# Minibinder mutants against an XRE family transcriptional regulator

The target is an XRE family transcriptional regulator from Chitinophagaceae.

Target sequence: MNKEKRQKLIKQMIDKGDITLFKEIFDFYDITPVILHLKTNHATLTSHINNPSRLRMGKIISIADYFGVDDFKMITIVYNQIQAERKSKRRK

Starting binder: NDEKEEKREFIVKGIKRATKSMGPHYADVARDEGLPDKYIPGLAGVIADESDKYLLKNNYGVNKAEFNRDIERAVRKYAREILAQ

Co-folded model of the target and the binder:
């Protein structure tokens, strides 16, 4: 399955609500093309996937553009993960 | 057709990555149910079996939140069955 078809499937899963957390994208989609698109490295993007509070808005928008996803929707799934991780931690 | 099979393979690969990544979480779910540590390695089979059932039931469509809840339910059931022995 070519790159464009894989990107479209990810977009569809996000739009449909089958993916609601940022990290879930990378269960299905290979990280390498996104590393190249962002002009970053494997360690940096992996760190941001596991802790997306460090992602800057410009990178979130660039990832949204890569998958053809609405910017607001991509921001929402990033925020969903940040919020879920905060709520799962001990009180304080 | 070939495109349908490619989509299934894409989904299956993603689910295998997801369940591997979520392994520590599912282990914690079992521990919260009281499962002794010696049975934690047995969770891999439980998770794999339930993942396969989910994929077949849903014709390889996946809602990740629903999928996760289904796996958690299977893990808790396994823990309770072990404890009832």
């Amino acid at each position: 399955m070519n790159k464009e078809k894989r990107q479209k499937l990810i977009k569809q899963m996000i739009d449909k609500g089958d993916i609601t957390l940022f990290k879930e994208i990378f269960d299905f989609y290979d990280i390498t093309p996104v590393i190249l698109h962002l002009k970053t490295n494997h360690a940096t993007l992996t760190s941001h996937i596991n802790n997306p509070s460090r992602l800057r808005m410009g990178k979130i928008i660039s990832i949204a553009d890569y998958f053809g996803v609405d910017d607001f929707k991509m921001i929402t799934i990033v925020y969903n993960q940040i919020q879920a991780e905060r709520k799962s931690k001990r009180r304080k | 057709n070939d495109e349908k099979e490619e989509k299934r393979e894409f989904i299956v690969k993603g689910i295998k990555r997801a369940t591997k990544s979520m392994g520590p979480h599912y282990a914690d779910v079992a521990r919260d149910e009281g499962l002794p540590d010696k049975y934690i390695p047995g969770l891999a089979g439980v998770i794999a079996d339930e993942s396969d059932k989910y994929l077949l039931k849903n014709n390889y469509g996946v809602n990740k939140a629903e999928f996760n809840r289904d796996i958690e339910r299977a893990v808790r059931k396994y823990a309770r069955e072990i404890l009832a022995q």

All structures here are computed, and every outcome is a prediction from the modelled interface rather than a measurement.

## 1. Val62 to Thr

Swapping the binder's Val62 to Thr makes computed binding go down sharply from the baseline, the starting design. This loop valine only grazes the target's Met13 and Asp18, yet the mutant cannot be placed reliably. Threonine has a similar shape, so its added polarity may be the problem.

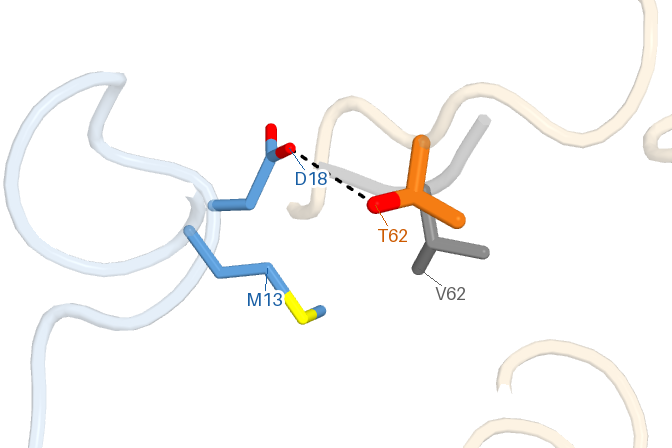
Val62 to Thr near target Met13 and Asp18, with the old side chain gray, the new one orange and target residues blue. Each close-up shows one of several predicted models, with close polar atoms joined by dashes; only those that persist from model to model count as bonds in the text.

## 2. Lys13 to Arg and Gly14 to His

With Lys13 to Arg and Gly14 to His in the binder's first helix, the mutant ranks far worse. In the baseline, Lys13 brushes the target's Asp27 and Asp30, and Gly14 its Asp27 and Phe28. The mutant's binding position is uncertain. Histidine may crowd a spot that glycine leaves open, but neither swap is tested alone.

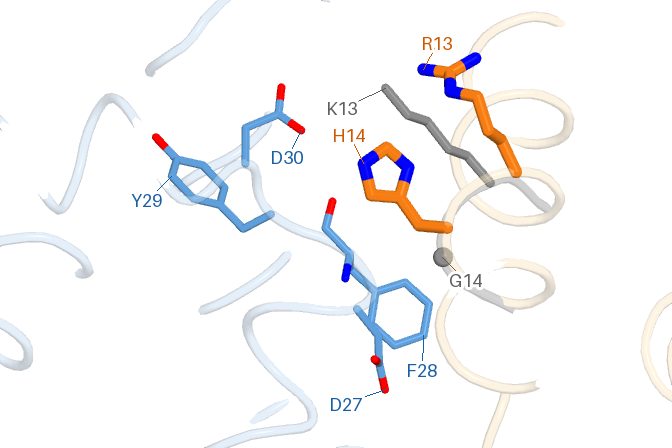
Lys13 to Arg and Gly14 to His, laid onto the baseline pose near target Asp27, Phe28 and Asp30.

## 3. Gly14 to Lys and Val62 to Asn

The pair Gly14 to Lys and Val62 to Asn is far inferior by the score, and yields no dependable complex. Lysine adds bulk beside the target's Asp27 and Phe28, while asparagine brings a polar group toward its Met13. Either could be responsible.

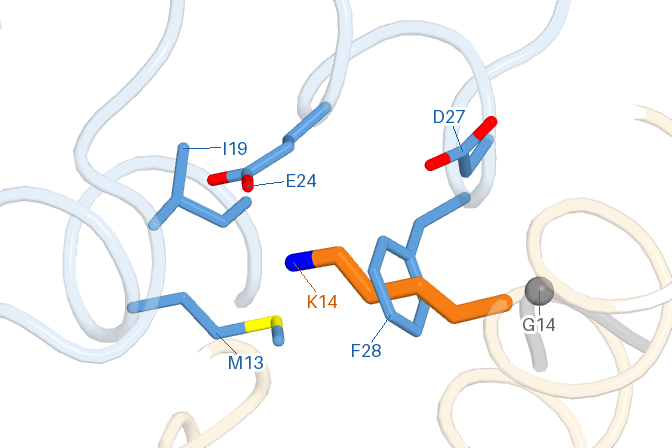
Gly14 to Lys, laid onto the baseline pose near target Met13, Glu24, Asp27 and Phe28.

## 4. Arg17 to Gln and Ala18 to Pro

Arg17 to Gln with Ala18 to Pro ranks far worse. The binder's Arg17 forms a salt bridge with the target's Asp30 and a hydrogen bond to the backbone of Asp27, and Ala18 rests against Asp27. The mutant has no trustworthy placement. Glutamine lacks the charge and proline tends to disrupt helices, so both are suspects.

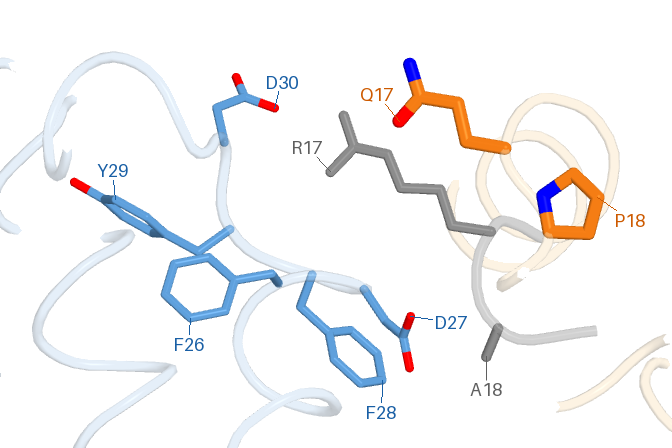
Arg17 to Gln and Ala18 to Pro, laid onto the baseline pose near target Asp27, Phe28 and Asp30.

## 5. Lys13 to Asn and Asn63 to Thr

When Lys13 to Asn is combined with Asn63 to Thr, computed binding drops steeply. The first swap removes a positive charge near the target's Asp27 and Asp30; the second alters a loop residue that skims its Gly17 and Asp18. The resulting complex is uncertain, and these faint original contacts do little to explain why.

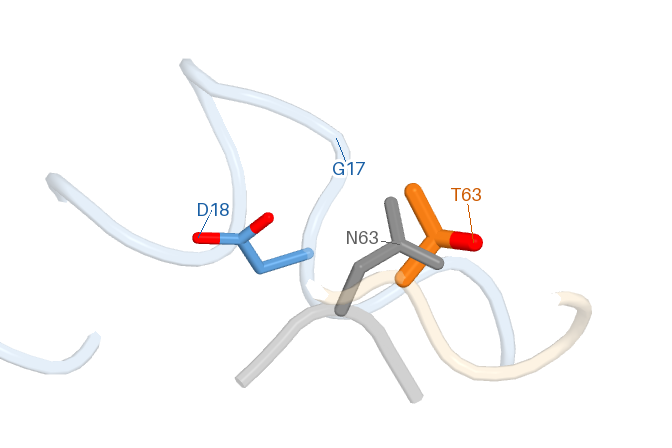
Asn63 to Thr, laid onto the baseline pose near target Gly17 and Asp18.

## 6. Ala18 to His

Ala18 to His alone is far inferior by the score. Alanine's methyl group lies against the target's Asp27, and with histidine the binder finds no convincing position. The ring is probably too large for this spot.

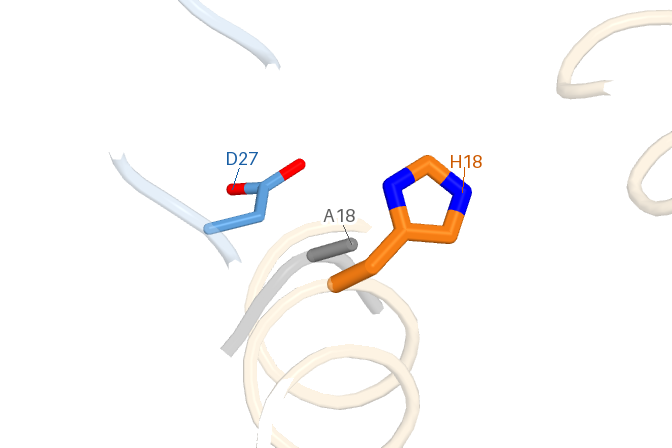
Ala18 to His beside target Asp27.

## 7. Ser21 to Arg and Lys38 to Arg

The mutant carrying Ser21 to Arg and Lys38 to Arg ranks better and becomes the baseline. Ser21, in the first helix, has no lasting contact with the target. Arg21 reaches a salt bridge with the target's Asp27 and lies along its Lys23, despite their like charges. Position 38, in the second helix, makes no consistent contact either way, so Arg21 is the likelier contributor, though it is not isolated.

Elsewhere, the binder's Lys64 gains a hydrogen bond to the target's Thr20 but loses its salt bridge with Asp27 and its backbone hydrogen bond with Asp18. The binder's Ile11 also leaves the target's Phe28.

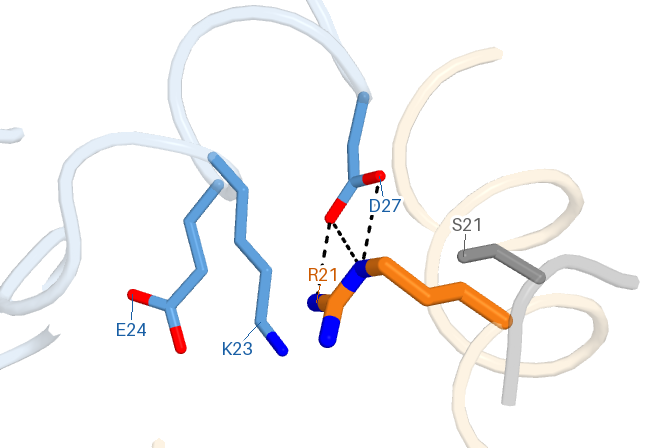
Ser21 to Arg near target Lys23, Glu24 and Asp27.

## 8. Ala18 to His

On the new baseline, Ala18 to His ranks far worse. Histidine touches the target's Asp27 as alanine does, but the binder's Ile15 loses contact with Phe28, and Arg17 loses its hydrogen bond to the Asp27 backbone. As in mutant 6, excess bulk is a plausible cause, here perhaps nudging the helix away.

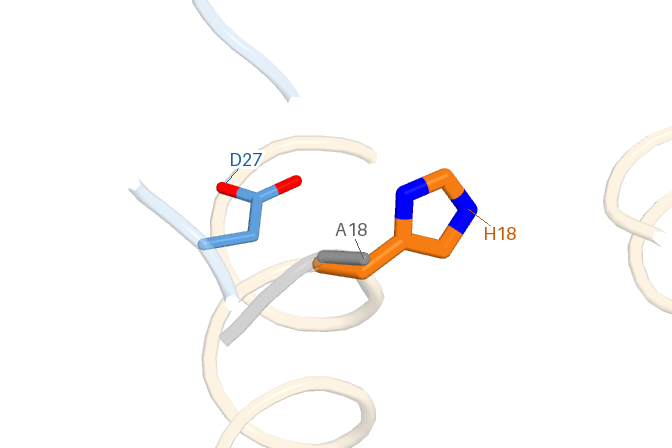
Ala18 to His beside target Asp27.

## 9. Lys7 to Ile

Computed binding goes down steeply with Lys7 to Ile. This first-helix lysine leans on the target's Leu9, seemingly a good neighbour for isoleucine, yet the mutant cannot be positioned with confidence. The contacts offer no explanation.

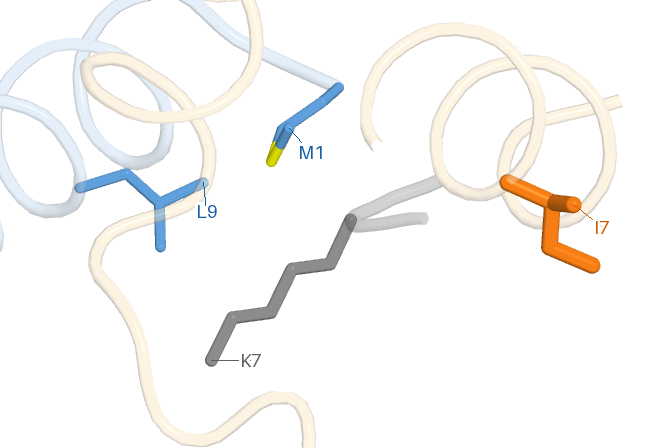
Lys7 to Ile, laid onto the baseline pose near target Met1 and Leu9.

## 10. Gly14 to Ile and Ile15 to Met

Gly14 to Ile plus Ile15 to Met is far inferior by the score. The baseline's Ile15 meets the target's Phe28, while Gly14 grazes Asp27 and Phe28; the mutant gives no reliable complex. Histidine, lysine and isoleucine at position 14 all accompany large losses, which suggests limited room, although each comes with a second swap.

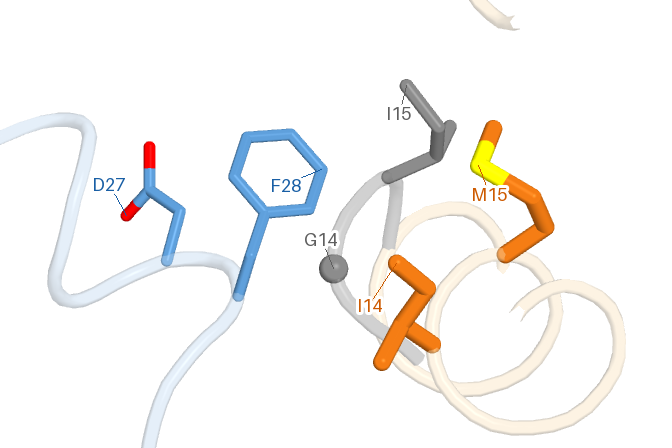
Gly14 to Ile and Ile15 to Met near target Asp27 and Phe28.

## 11. Asp49 to Arg

With Asp49 to Arg, computed binding goes up, and the swap joins the baseline. Neither residue at this second-helix position holds a contact with the target, so contacts do not explain the gain. The charge reversal might act at a distance on the target's acidic patch, or within the binder itself.

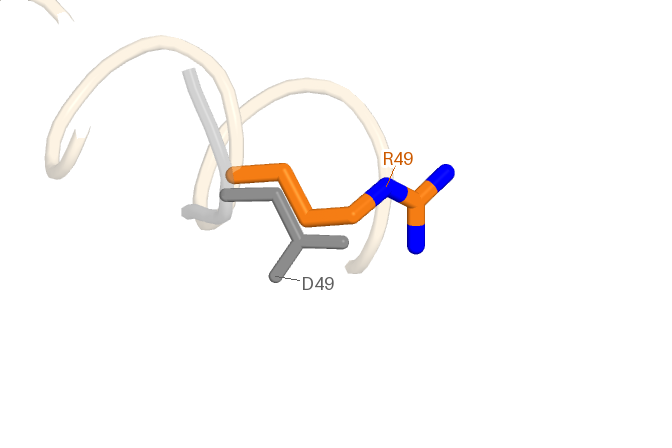
Asp49 to Arg, with no target residue close enough to draw.

## 12. Ile15 to Lys and Asn63 to His

Ile15 to Lys with Asn63 to His ranks about level, so the baseline stays. Lys15 lies against the target's Phe28, which Ile15 only brushes in this baseline, and His63 just reaches Asp18, where Asn63 has no lasting contact. The binder's Glu6 gains a hydrogen bond to the target's Met1 backbone, and Lys64 meets Asp18. However, Arg17 loses its bond to the Asp27 backbone, so gains and losses may cancel.

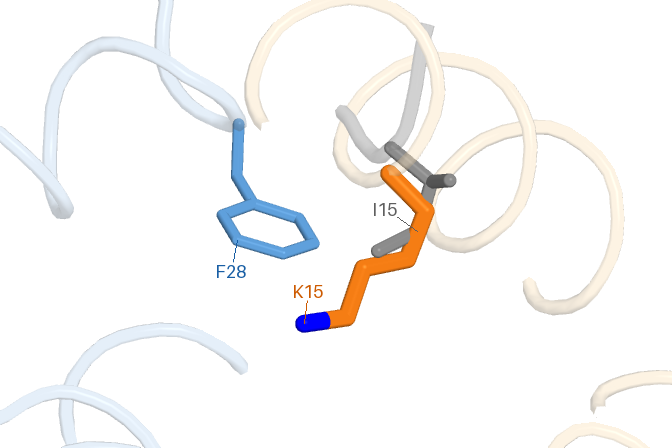
Ile15 to Lys beside target Phe28.

## 13. Lys64 to Leu

Lys64 to Leu is far superior by the score and is carried forward. The lysine, in the third helix, touches the target's Glu24 and forms a salt bridge with it. Leucine gives up that bridge but nestles against both Glu24 and Phe28, and the backbone hydrogen bond with Asp18 returns. The neighbouring binder residue, Asn63, gains a hydrogen bond to the target's Gly17 backbone.

A compact nonpolar side chain probably suits the Phe28 ring and seats this stretch of backbone better, which appears to outweigh the lost charge pair.

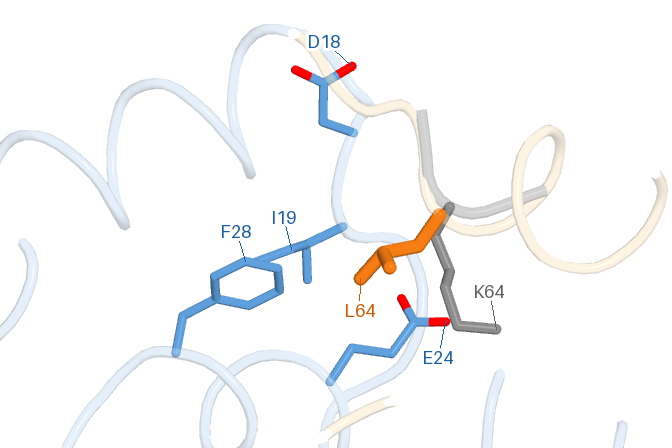
Lys64 to Leu among target Asp18, Ile19, Glu24 and Phe28.

## 14. Asn63 to Gln

Asn63 to Gln leaves computed binding essentially unchanged and is not kept. The longer amide trades the hydrogen bond to the target's Gly17 backbone for contact with Asp18, so that bond appears replaceable.

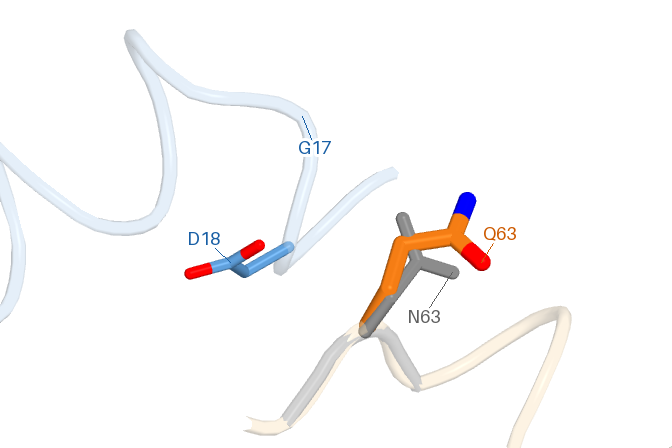
Asn63 to Gln near target Gly17 and Asp18.

## 15. Phe10 to Leu and Arg17 to Met

Together, Phe10 to Leu and Arg17 to Met rank far worse. The binder's Phe10 spans the target's Met1, Arg6, Leu9, Ile10 and Phe28, whereas the smaller leucine reaches only Met1 and Arg6. Met17 still touches Asp27 but lacks arginine's salt bridge with Asp30 and its hydrogen bonds to the backbone of Asp27 and Phe28. Nonpolar and polar contacts disappear together, so their shares of the loss are unknown.

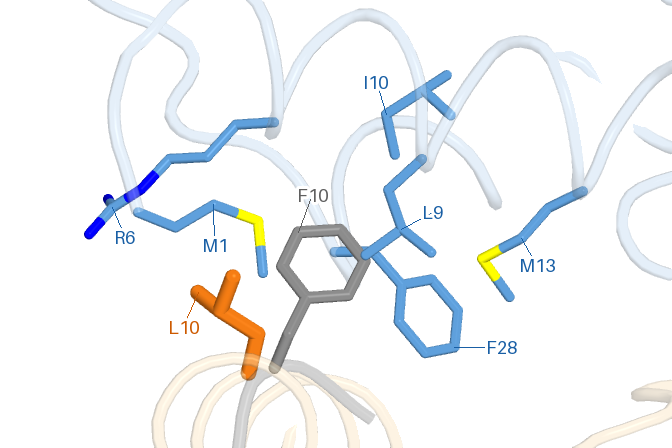
Phe10 to Leu among target Met1, Arg6, Leu9, Ile10 and Phe28.

## 16. Lys7 to Asn

Lys7 to Asn is roughly equal by the score, and the baseline stands. Asparagine keeps lysine's contact with the target's Leu9, so the positive charge seems dispensable. Given the isoleucine result on an earlier baseline, this position may prefer a polar side chain, or one unbranched next to the backbone.

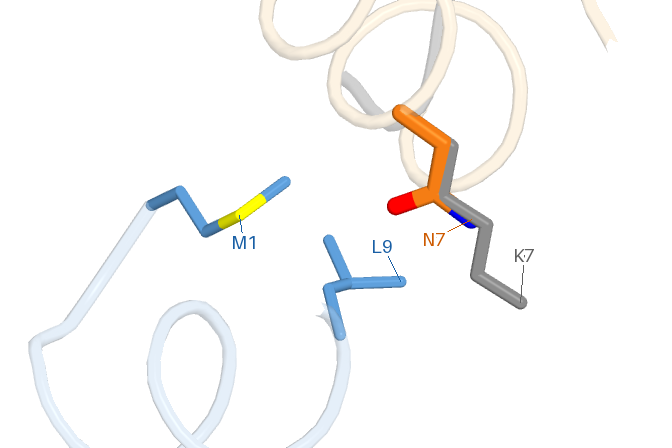
Lys7 to Asn near target Met1 and Leu9.

## The final design and what the target wants

The best design is mutant 13, carrying Ser21 to Arg, Lys38 to Arg, Asp49 to Arg and Lys64 to Leu. It ranks far better than the start, and its interface is predicted with confidence.

Final binder: NDEKEEKREFIVKGIKRATKRMGPHYADVARDEGLPDRYIPGLAGVIARESDKYLLKNNYGVNLAEFNRDIERAVRKYAREILAQ

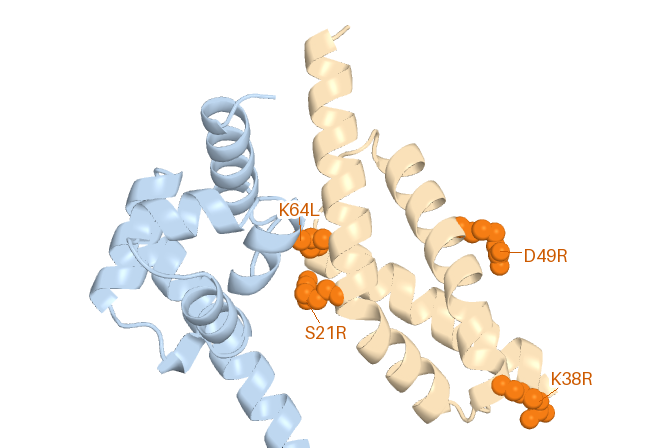
The final complex, with the target pale blue, the binder pale orange and side chains that differ from the start as orange spheres.

The predictions favor nonpolar cover for the target's Leu9, Ile10, Met13 and Phe28, supplied by the binder's Phe10, Ile11, Ile15 and Leu64. Leucine at 64 has the clearest support, while the case for a large ring at 10 rests on contacts and a paired swap. For the target's Asp30 and Asp27, they favor long, positive side chains, Arg17 and Arg21, with Arg17 also bonding to the backbone. Arg49 helps without a steady contact.

Binder positions 7 and 63 tolerate some polar alternatives. The predictions argue against bulk at 18 and probably 14, isoleucine at 7, polar replacements for Val62, and trading away Phe10 and Arg17 together.